Redesigning a Two-Helix Minibinder for a Nonomuraea VOC Family Protein

The starting design is a 64-residue minibinder whose two helices lie across strands and loops of its target, a VOC family protein from Nonomuraea. No binder described here has been made or assayed, so all structures and outcomes are predictions.

Target sequence: MLKPMALEWEQIIVDSADPVALGRWWAEALGWVVVDESEEIIEIRPEPDRMPGLLFVPVAEGKTSKNRLHPDFRPDDQEAEVARLLSLGARRVDTVQDEQHWVTLLDPEGNEFCVLGERKS

Starting binder: NRARRRRRIRRVRRLIIILLHLIQRRYEEAGGGNFTAAERATFRRLFRVVRELLRKLAELLAQQ

Here is the predicted structure of the unmutated complex.
């Protein structure tokens, strides 16, 4: 058996105008836990020691272009999760009439993410 | 317990290192010079967090 010398995905840093507020939003959106918080930063994870995490930090600049990376999430029930996320303050990016298997949303600071399709049996 | 304290120490150390590297990179990106007021305020916010984390680390280490 080979012993891989590979990268582990420790965390993604999210630049934010209001890191604590945005991080709490994402914790609620994902059902993740807050593992560290100060007045100006917050880190969330699926479970206290589980990778990857999201670390929200302050930034001076506003968002001027689309994200070059955005996360994709696979739900148990796409329609229900989209409705829930919209009620939490996410925004829908487009109203394409095509039968796409995913929905693109914006978080409260305009970062793109997708809710993928999931079939229920 | 002792394992939980060790995990917290590692997490705080990691955050300090990450934030110091972030501060360094942003300083370099700005050319090391004429910062805007918003940039200066953001640096102050980041340095405050590092100071708080250092204080927390010292407390955790003192408790073994």
């Amino acid at each position: 058996m080979l012993k891989p010398m590979a990268l582990e995905w420790e965390q993604i840093i999210v630049d934010s105008a209001d890191p604590v507020a945005l991080g709490r939003w994402w914790a609620e959106a994902l059902g993740w836990v807050v593992v560290d918080e100060s007045e100006e930063i917050i880190e969330i994870r699926p479970e206290p020691d589980r990778m990857p995490g999201l670390l929200f930090v302050p930034v001076a600049e506003g968002k001027t272009s689309k994200n070059r990376l955005h996360p994709d999430f696979r739900p148990d029930d796409q329609e229900a999760e989209v409705a829930r996320l919209l009620s939490l303050g996410a925004r829908r990016v487009d109203t394409v009439q095509d039968e796409q298997h995913w929905v693109t949303l914006l978080d409260p600071e305009g970062n793109e993410f997708c809710v993928l399709g999931e079939r229920k049996s | 317990n002792r394992a939980r304290r060790r995990r917290r120490i590692r997490r705080v150390r990691r955050l300090i290192i990450i934030l110091l590297h972030l501060i360094q990179r942003r300083y370099e990106e700005a050319g090391g010079g004429n910062f805007t007021a918003a940039e200066r305020a953001t640096f102050r916010r980041l340095f405050r967090v590092v100071r708080e984390l250092l204080r927390k680390l010292a407390e955790l280490l003192a408790q073994q």

The site is acidic, with a hydrophobic patch. On the binder's first helix, R7 and R11 form salt bridges with target D49, R14 with target E10 and E43, and R26 with target D15, while L15 and L22 rest against target L55 and V57. On the second helix, T42 and L46 meet target P58, V49 meets target E40 and I41, R45 and R48 pair with target E40, and K56 pairs with target D36. Binder E39 and E52 lie near like charges, target E61 and E39 respectively.

Each design is made from, and compared with, the best so far, called the parent. Edit positions always refer to the binder.

1. The edits are R to Y at position 7 and R to E at position 45, and predicted affinity is much lower. In the parent, these arginines pair with target D49 and E40. The design cannot be placed reliably, so its contacts are unknown, but tyrosine gives up a positive charge and glutamate would probably repel target E40.

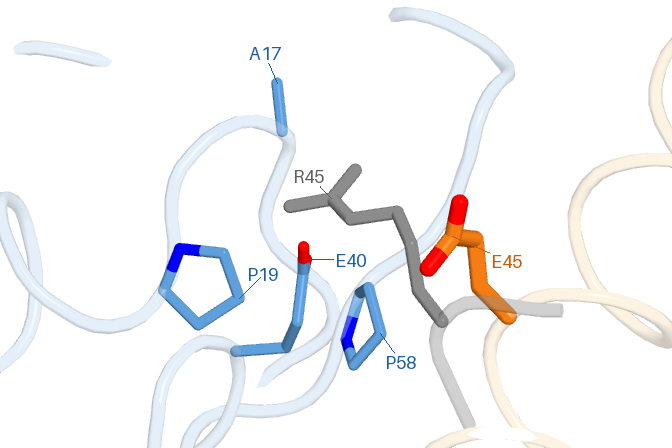
R to E at position 45 with target A17, P19, E40 and P58; in close-ups, old side chains are gray, new ones orange and target residues blue. Throughout, dashed lines are the polar contacts of just the one model drawn; the text counts only contacts that most of the models share.

2. With R to H at position 26 and V to I at position 49, the design underperforms in silico. Its placement is again uncertain. The shorter, mostly neutral histidine may be unable to replace arginine's salt bridge to target D15 and hydrogen bond to the backbone of target P58. Isoleucine may also crowd target E40 and I41.

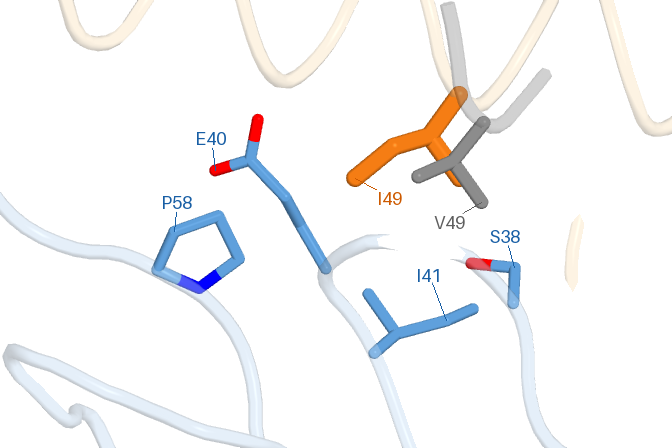
V to I at position 49 with target S38, E40, I41 and P58.

3. This design carries R to V at position 25 and V to A at position 49, and by the model it is more likely to bind. Neither residue at 25 engages the target. A49 keeps valine's contact with target I41 but leaves target E40. Elsewhere, binder R8 pairs with target D36, and binder A38 and T42 reach target A60, so the smaller side chain may let the helix settle differently. This becomes the parent.

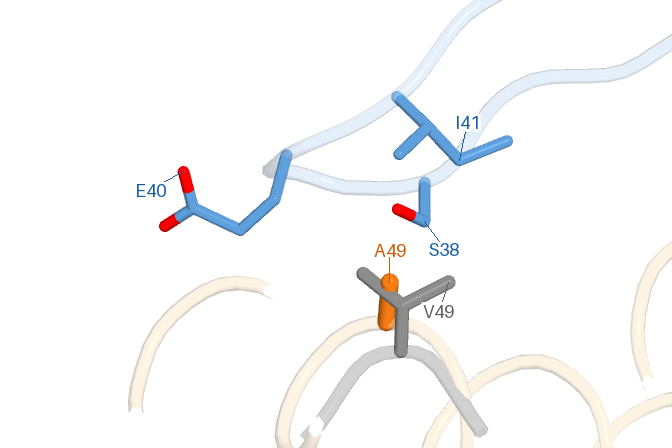
V to A at position 49 with target S38, E40 and I41.

4. The edits I to T at position 18 and L to E at position 61 give a higher predicted affinity. Threonine, like isoleucine, only grazes target Q11, I13 and L55, and position 61 stays out of contact. Binder A38 and T42 actually lose target A60, so the contacts do not explain the gain. Both edits are carried forward.

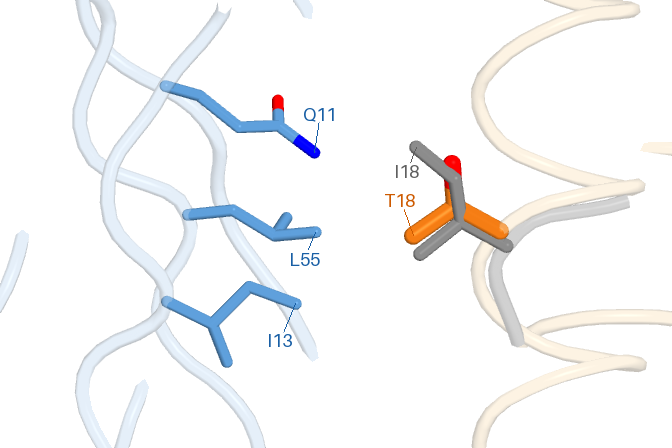
I to T at position 18 with target Q11, I13 and L55.

5. With I to P at position 17 and T to I at position 18, the modelled interface deteriorates. Position 17 does not engage the target, and 18 still just brushes it. Binder R11 gains contact with target V35, but binder L19 leaves target I41. Proline lacks the amide hydrogen needed for helical hydrogen bonding and may distort the first helix.

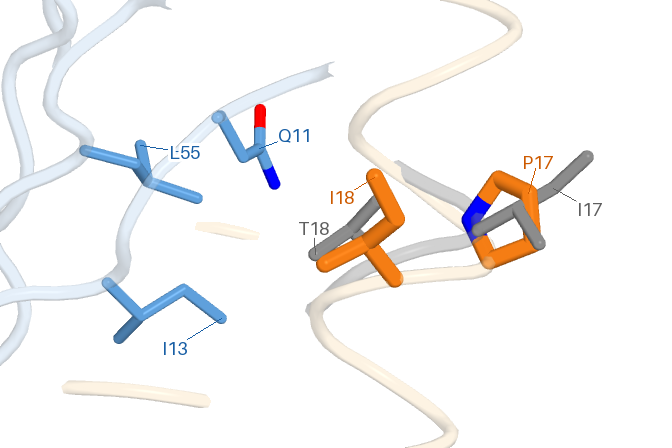
T to I at position 18 and I to P at position 17, with target Q11, I13 and L55.

6. Combining L to Q at position 46 with R to M at position 48 makes binding less likely, by the model. Q46 stays against target P58 and adds a hydrogen bond to its backbone, while binder R26 loses its own bond there. Neutral M48 gives up the salt bridge to target E40, and binder R7 parts from target D49. These losses plausibly outweigh a few new hydrophobic contacts.

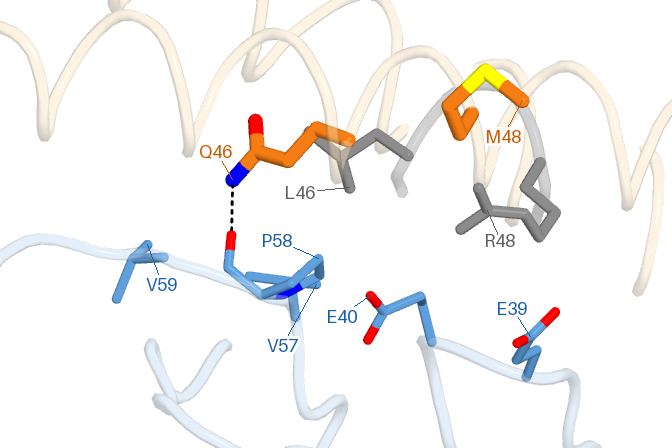
L to Q at position 46 and R to M at position 48, with target E40, V57, P58 and V59.

7. After E to H at position 52 and E to R at position 59, predicted affinity is essentially unchanged. H52 still touches target S38, and its hydrogen bond moves from the backbone of target E39 to that of target E37. Removing the like-charge pairing with target E39 brings no evident benefit, and position 59 makes no lasting contact. The parent stays.

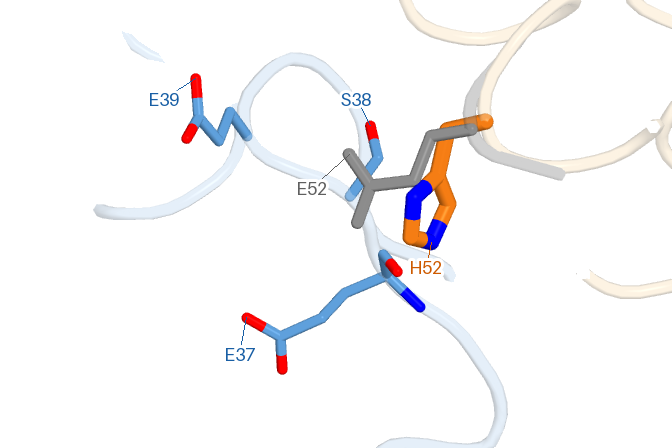
E to H at position 52 with target E37, S38 and E39.

8. The design with R to N at position 14 and A to T at position 49 underperforms badly in silico. Short, neutral asparagine loses the salt bridges to target E10 and E43. T49 touches target I41 as alanine does, although binder R45 loses a hydrogen bond to the backbone of target A17. Position 14 is the likelier cause, but it is not tested alone.

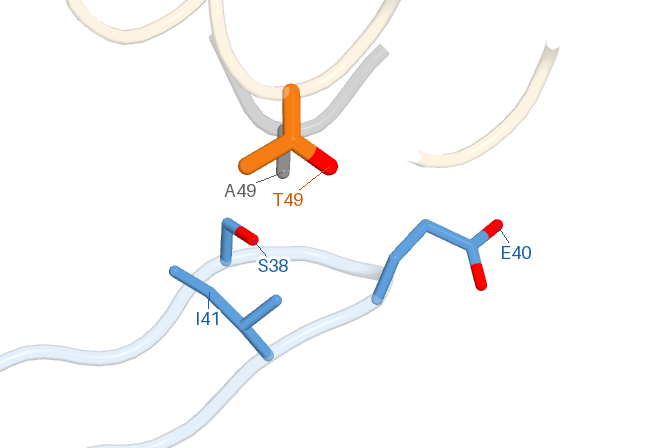
A to T at position 49 with target S38, E40 and I41.

9. Here the edit is R to K at both positions 26 and 45, and predicted affinity is lower. K26 merely skims target P58 and V59 and no longer pairs with target D15. K45 remains against target E40 and P58, but without the salt bridge or the hydrogen bond to target A17. Charge is conserved, which suggests that arginine's reach and broad hydrogen-bonding group matter.

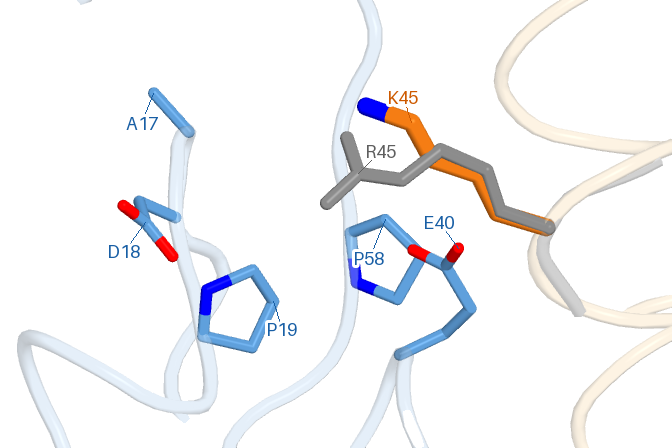
R to K at position 45 with target A17, P19, E40 and P58.

10. With L to M at position 22 and E to N at position 52, the design is less likely to bind, by the model. Methionine keeps leucine's contact with target V57 and adds target I13. Asparagine, however, loses touch with target S38 and the backbone of target E39, perhaps because it is too short.

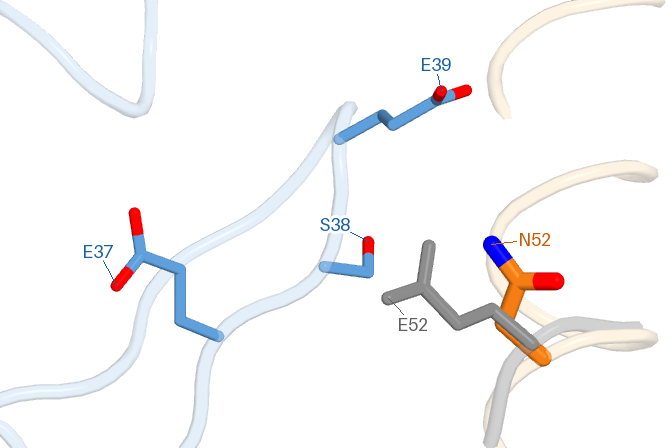
E to N at position 52 with target E37, S38 and E39.

11. Pairing T to I at position 18 with R to K at position 26 causes the modelled interface to deteriorate. Position 18 remains marginal. K26 loses arginine's hold on target D15, P58 and V59, and binder T42 slips from target P58. As in design 9, lysine appears a poor substitute here.

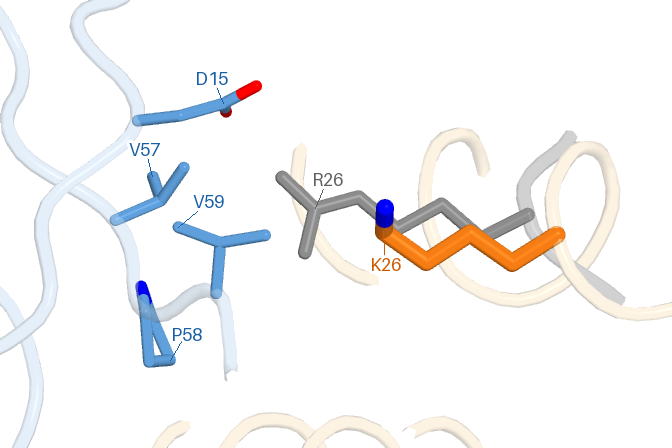
R to K at position 26 with target D15, V57, P58 and V59.

12. The edits are R to I at position 11 and K to R at position 56; by the model, binding is far less likely. No dependable placement emerges. Isoleucine cannot reproduce the salt bridge from R11 to target D49. Arginine at 56 keeps its charge but may fit target D36 and the backbone of target E37 less well than lysine.

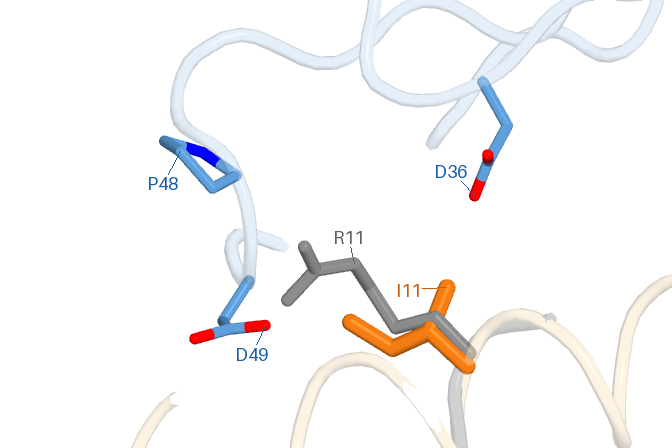
R to I at position 11, overlaid on the parent's pose, with target D36, P48 and D49.

13. With F to I at position 43 and E to R at position 52, the design outperforms the parent in silico. Position 43 stays clear of the target. R52 keeps the contact with target S38 and trades glutamate's backbone hydrogen bond and nearby like charge for a salt bridge to target D36. A long, positive side chain plausibly suits this acidic stretch. Both edits pass into the new parent.

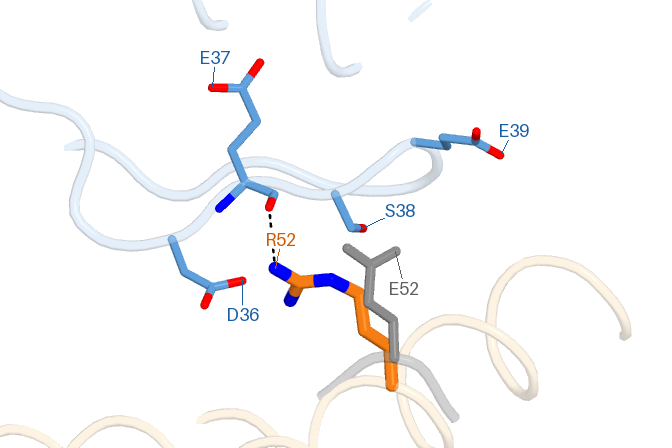
E to R at position 52 with target D36, E37, S38 and E39.

14. Introducing R to Y at position 14 and R to V at position 26 leaves predicted affinity far lower. In the parent, R14 bonds with target E10, Q11 and E43, and R26 with target D15 and P58. The design's position on the target is unresolved, probably because neither replacement can form a salt bridge.

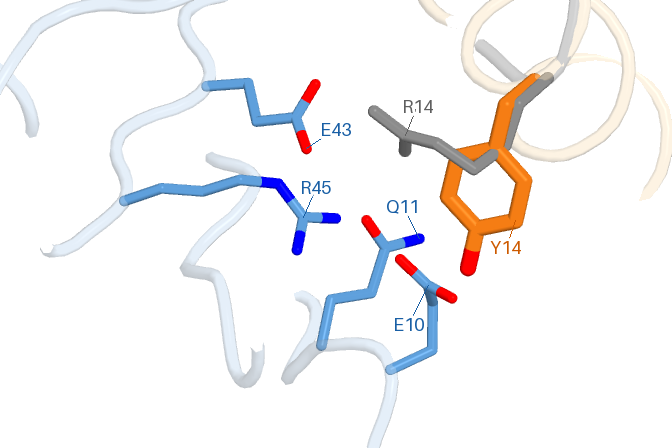
R to Y at position 14, overlaid on the parent's pose, with target E10, Q11, E43 and R45.

15. The edits L to K at position 15 and A to I at position 38 yield a design that underperforms in silico. K15 keeps leucine's contacts and adds salt bridges to target D36 and E43, while I38 rests more firmly on target A60. But binder R14 loses target Q11 and E43, and binder R11 leaves target V35. The lysine may be competing with its neighbour for the same acid.

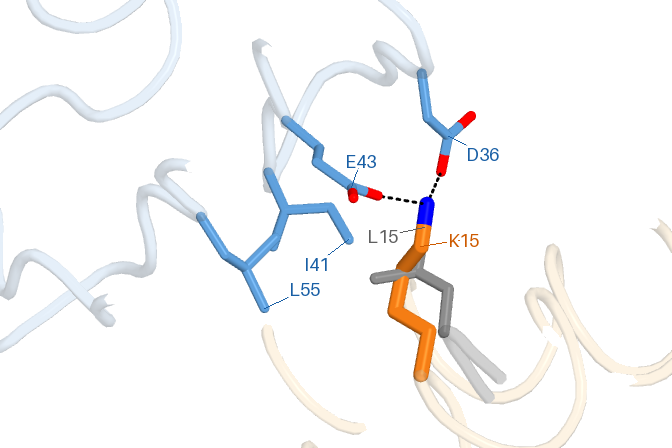
L to K at position 15 with target D36, I41, E43 and L55.

16. With R to Y at position 14 and T to P at position 42, the modelled interface deteriorates. Y14 lies against target E10 and hydrogen-bonds to target Q11, but the salt bridges are gone. P42 keeps threonine's contacts and adds target A60. The lost charge is a likely cause, though proline may also strain the helix.

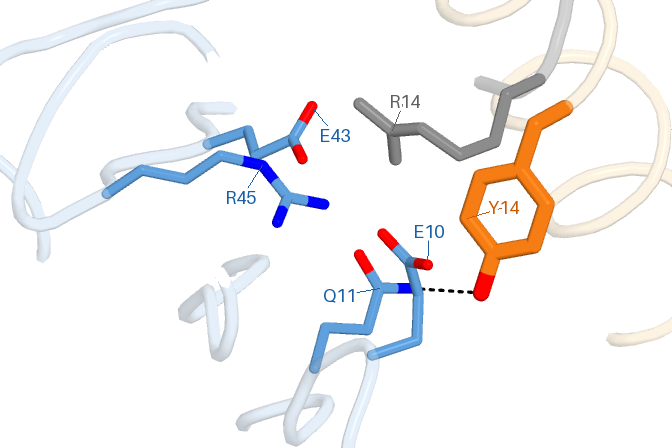
R to Y at position 14 with target E10, Q11, E43 and R45.

17. This design has R to Q at position 8 and E to Q at position 39, and its predicted affinity is higher. Position 8 makes no persistent contact in either this design or the parent. Q39 touches target A60 and hydrogen-bonds to target E61, so an amide of similar size appears to turn repulsion into attraction. It becomes the parent.

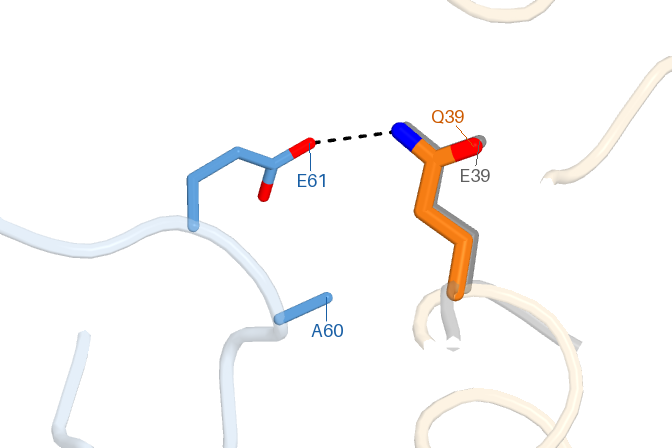
E to Q at position 39 with target A60 and E61.

18. After I to N at position 17 and A to E at position 41, the model finds binding less likely. Position 17 remains out of contact, and E41 newly reaches target A60. The contacts offer no clear explanation, although added negative charge may be unwelcome at an acidic site.

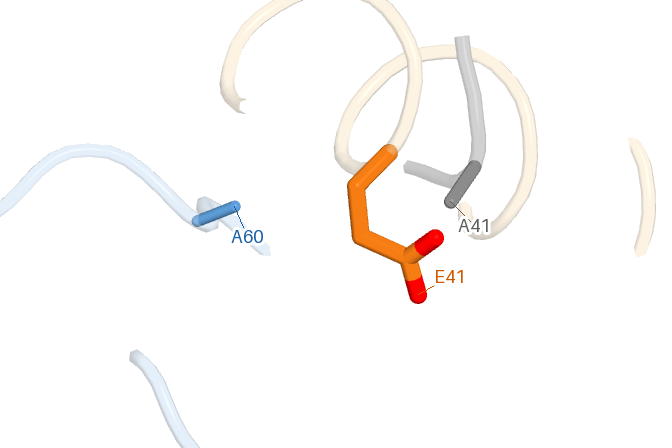
A to E at position 41 with target A60.

19. The edits are L to W at position 46 and R to Q at position 48, and the modelled interface deteriorates sharply. W46 stays on target P58 and bonds to its backbone, but Q48 loses target E40. Binder R26 gains a salt bridge to target E61, while binder R7 and R14 lose theirs to target D49 and E10. The bulky tryptophan may shift the whole binder.

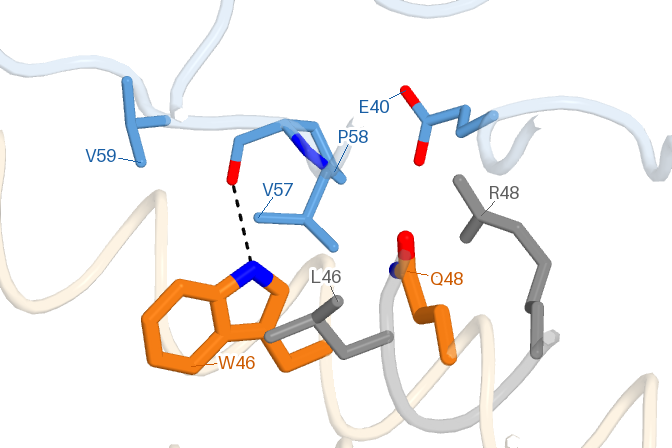
L to W at position 46 and R to Q at position 48, with target E40, V57, P58 and V59.

Design 17 is the best overall. It carries the edits from designs 3, 4, 13 and 17, has a confidently modelled interface, and far outperforms the starting design in silico.

Final binder: NRARRRRQIRRVRRLIITLLHLIQVRYEEAGGGNFTAAQRATIRRLFRAVRRLLRKLAELEAQQ

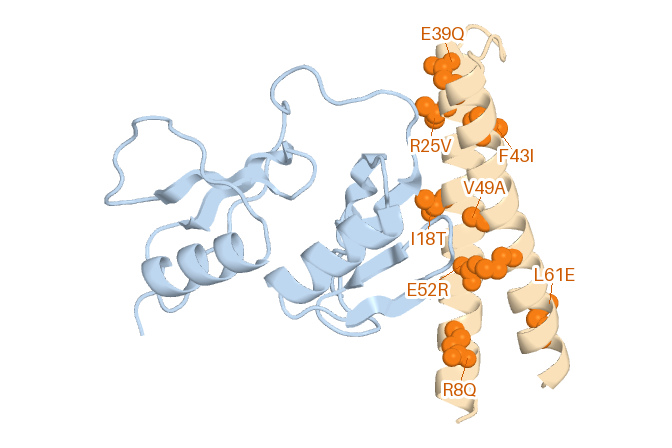
The final complex, with the target pale blue, the binder pale orange and side chains that differ from the start as orange spheres.

Because edits come in pairs, individual preferences are inferences. The predictions favor arginines facing the target's acids: binder positions 7 and 11 at target D49, 14 at target E10 and E43, 26 at target D15, and 45 and 48 at target E40, with binder K56 at target D36. Between them, they favor leucines at binder positions 15, 19, 22 and 46, against target L55, I41, V57 and P58 respectively, and threonine at 42, against target P58 and V59.

The predictions also favor small side chains at binder positions 18 and 49, glutamine at 39 beside target E61, and arginine at 52, which touches target S38 in the final model although its salt bridge does not persist. They weigh against replacing the paired arginines, even with lysine, and against prolines in the helices, acids facing acids, and new contacts that come at the cost of existing salt bridges.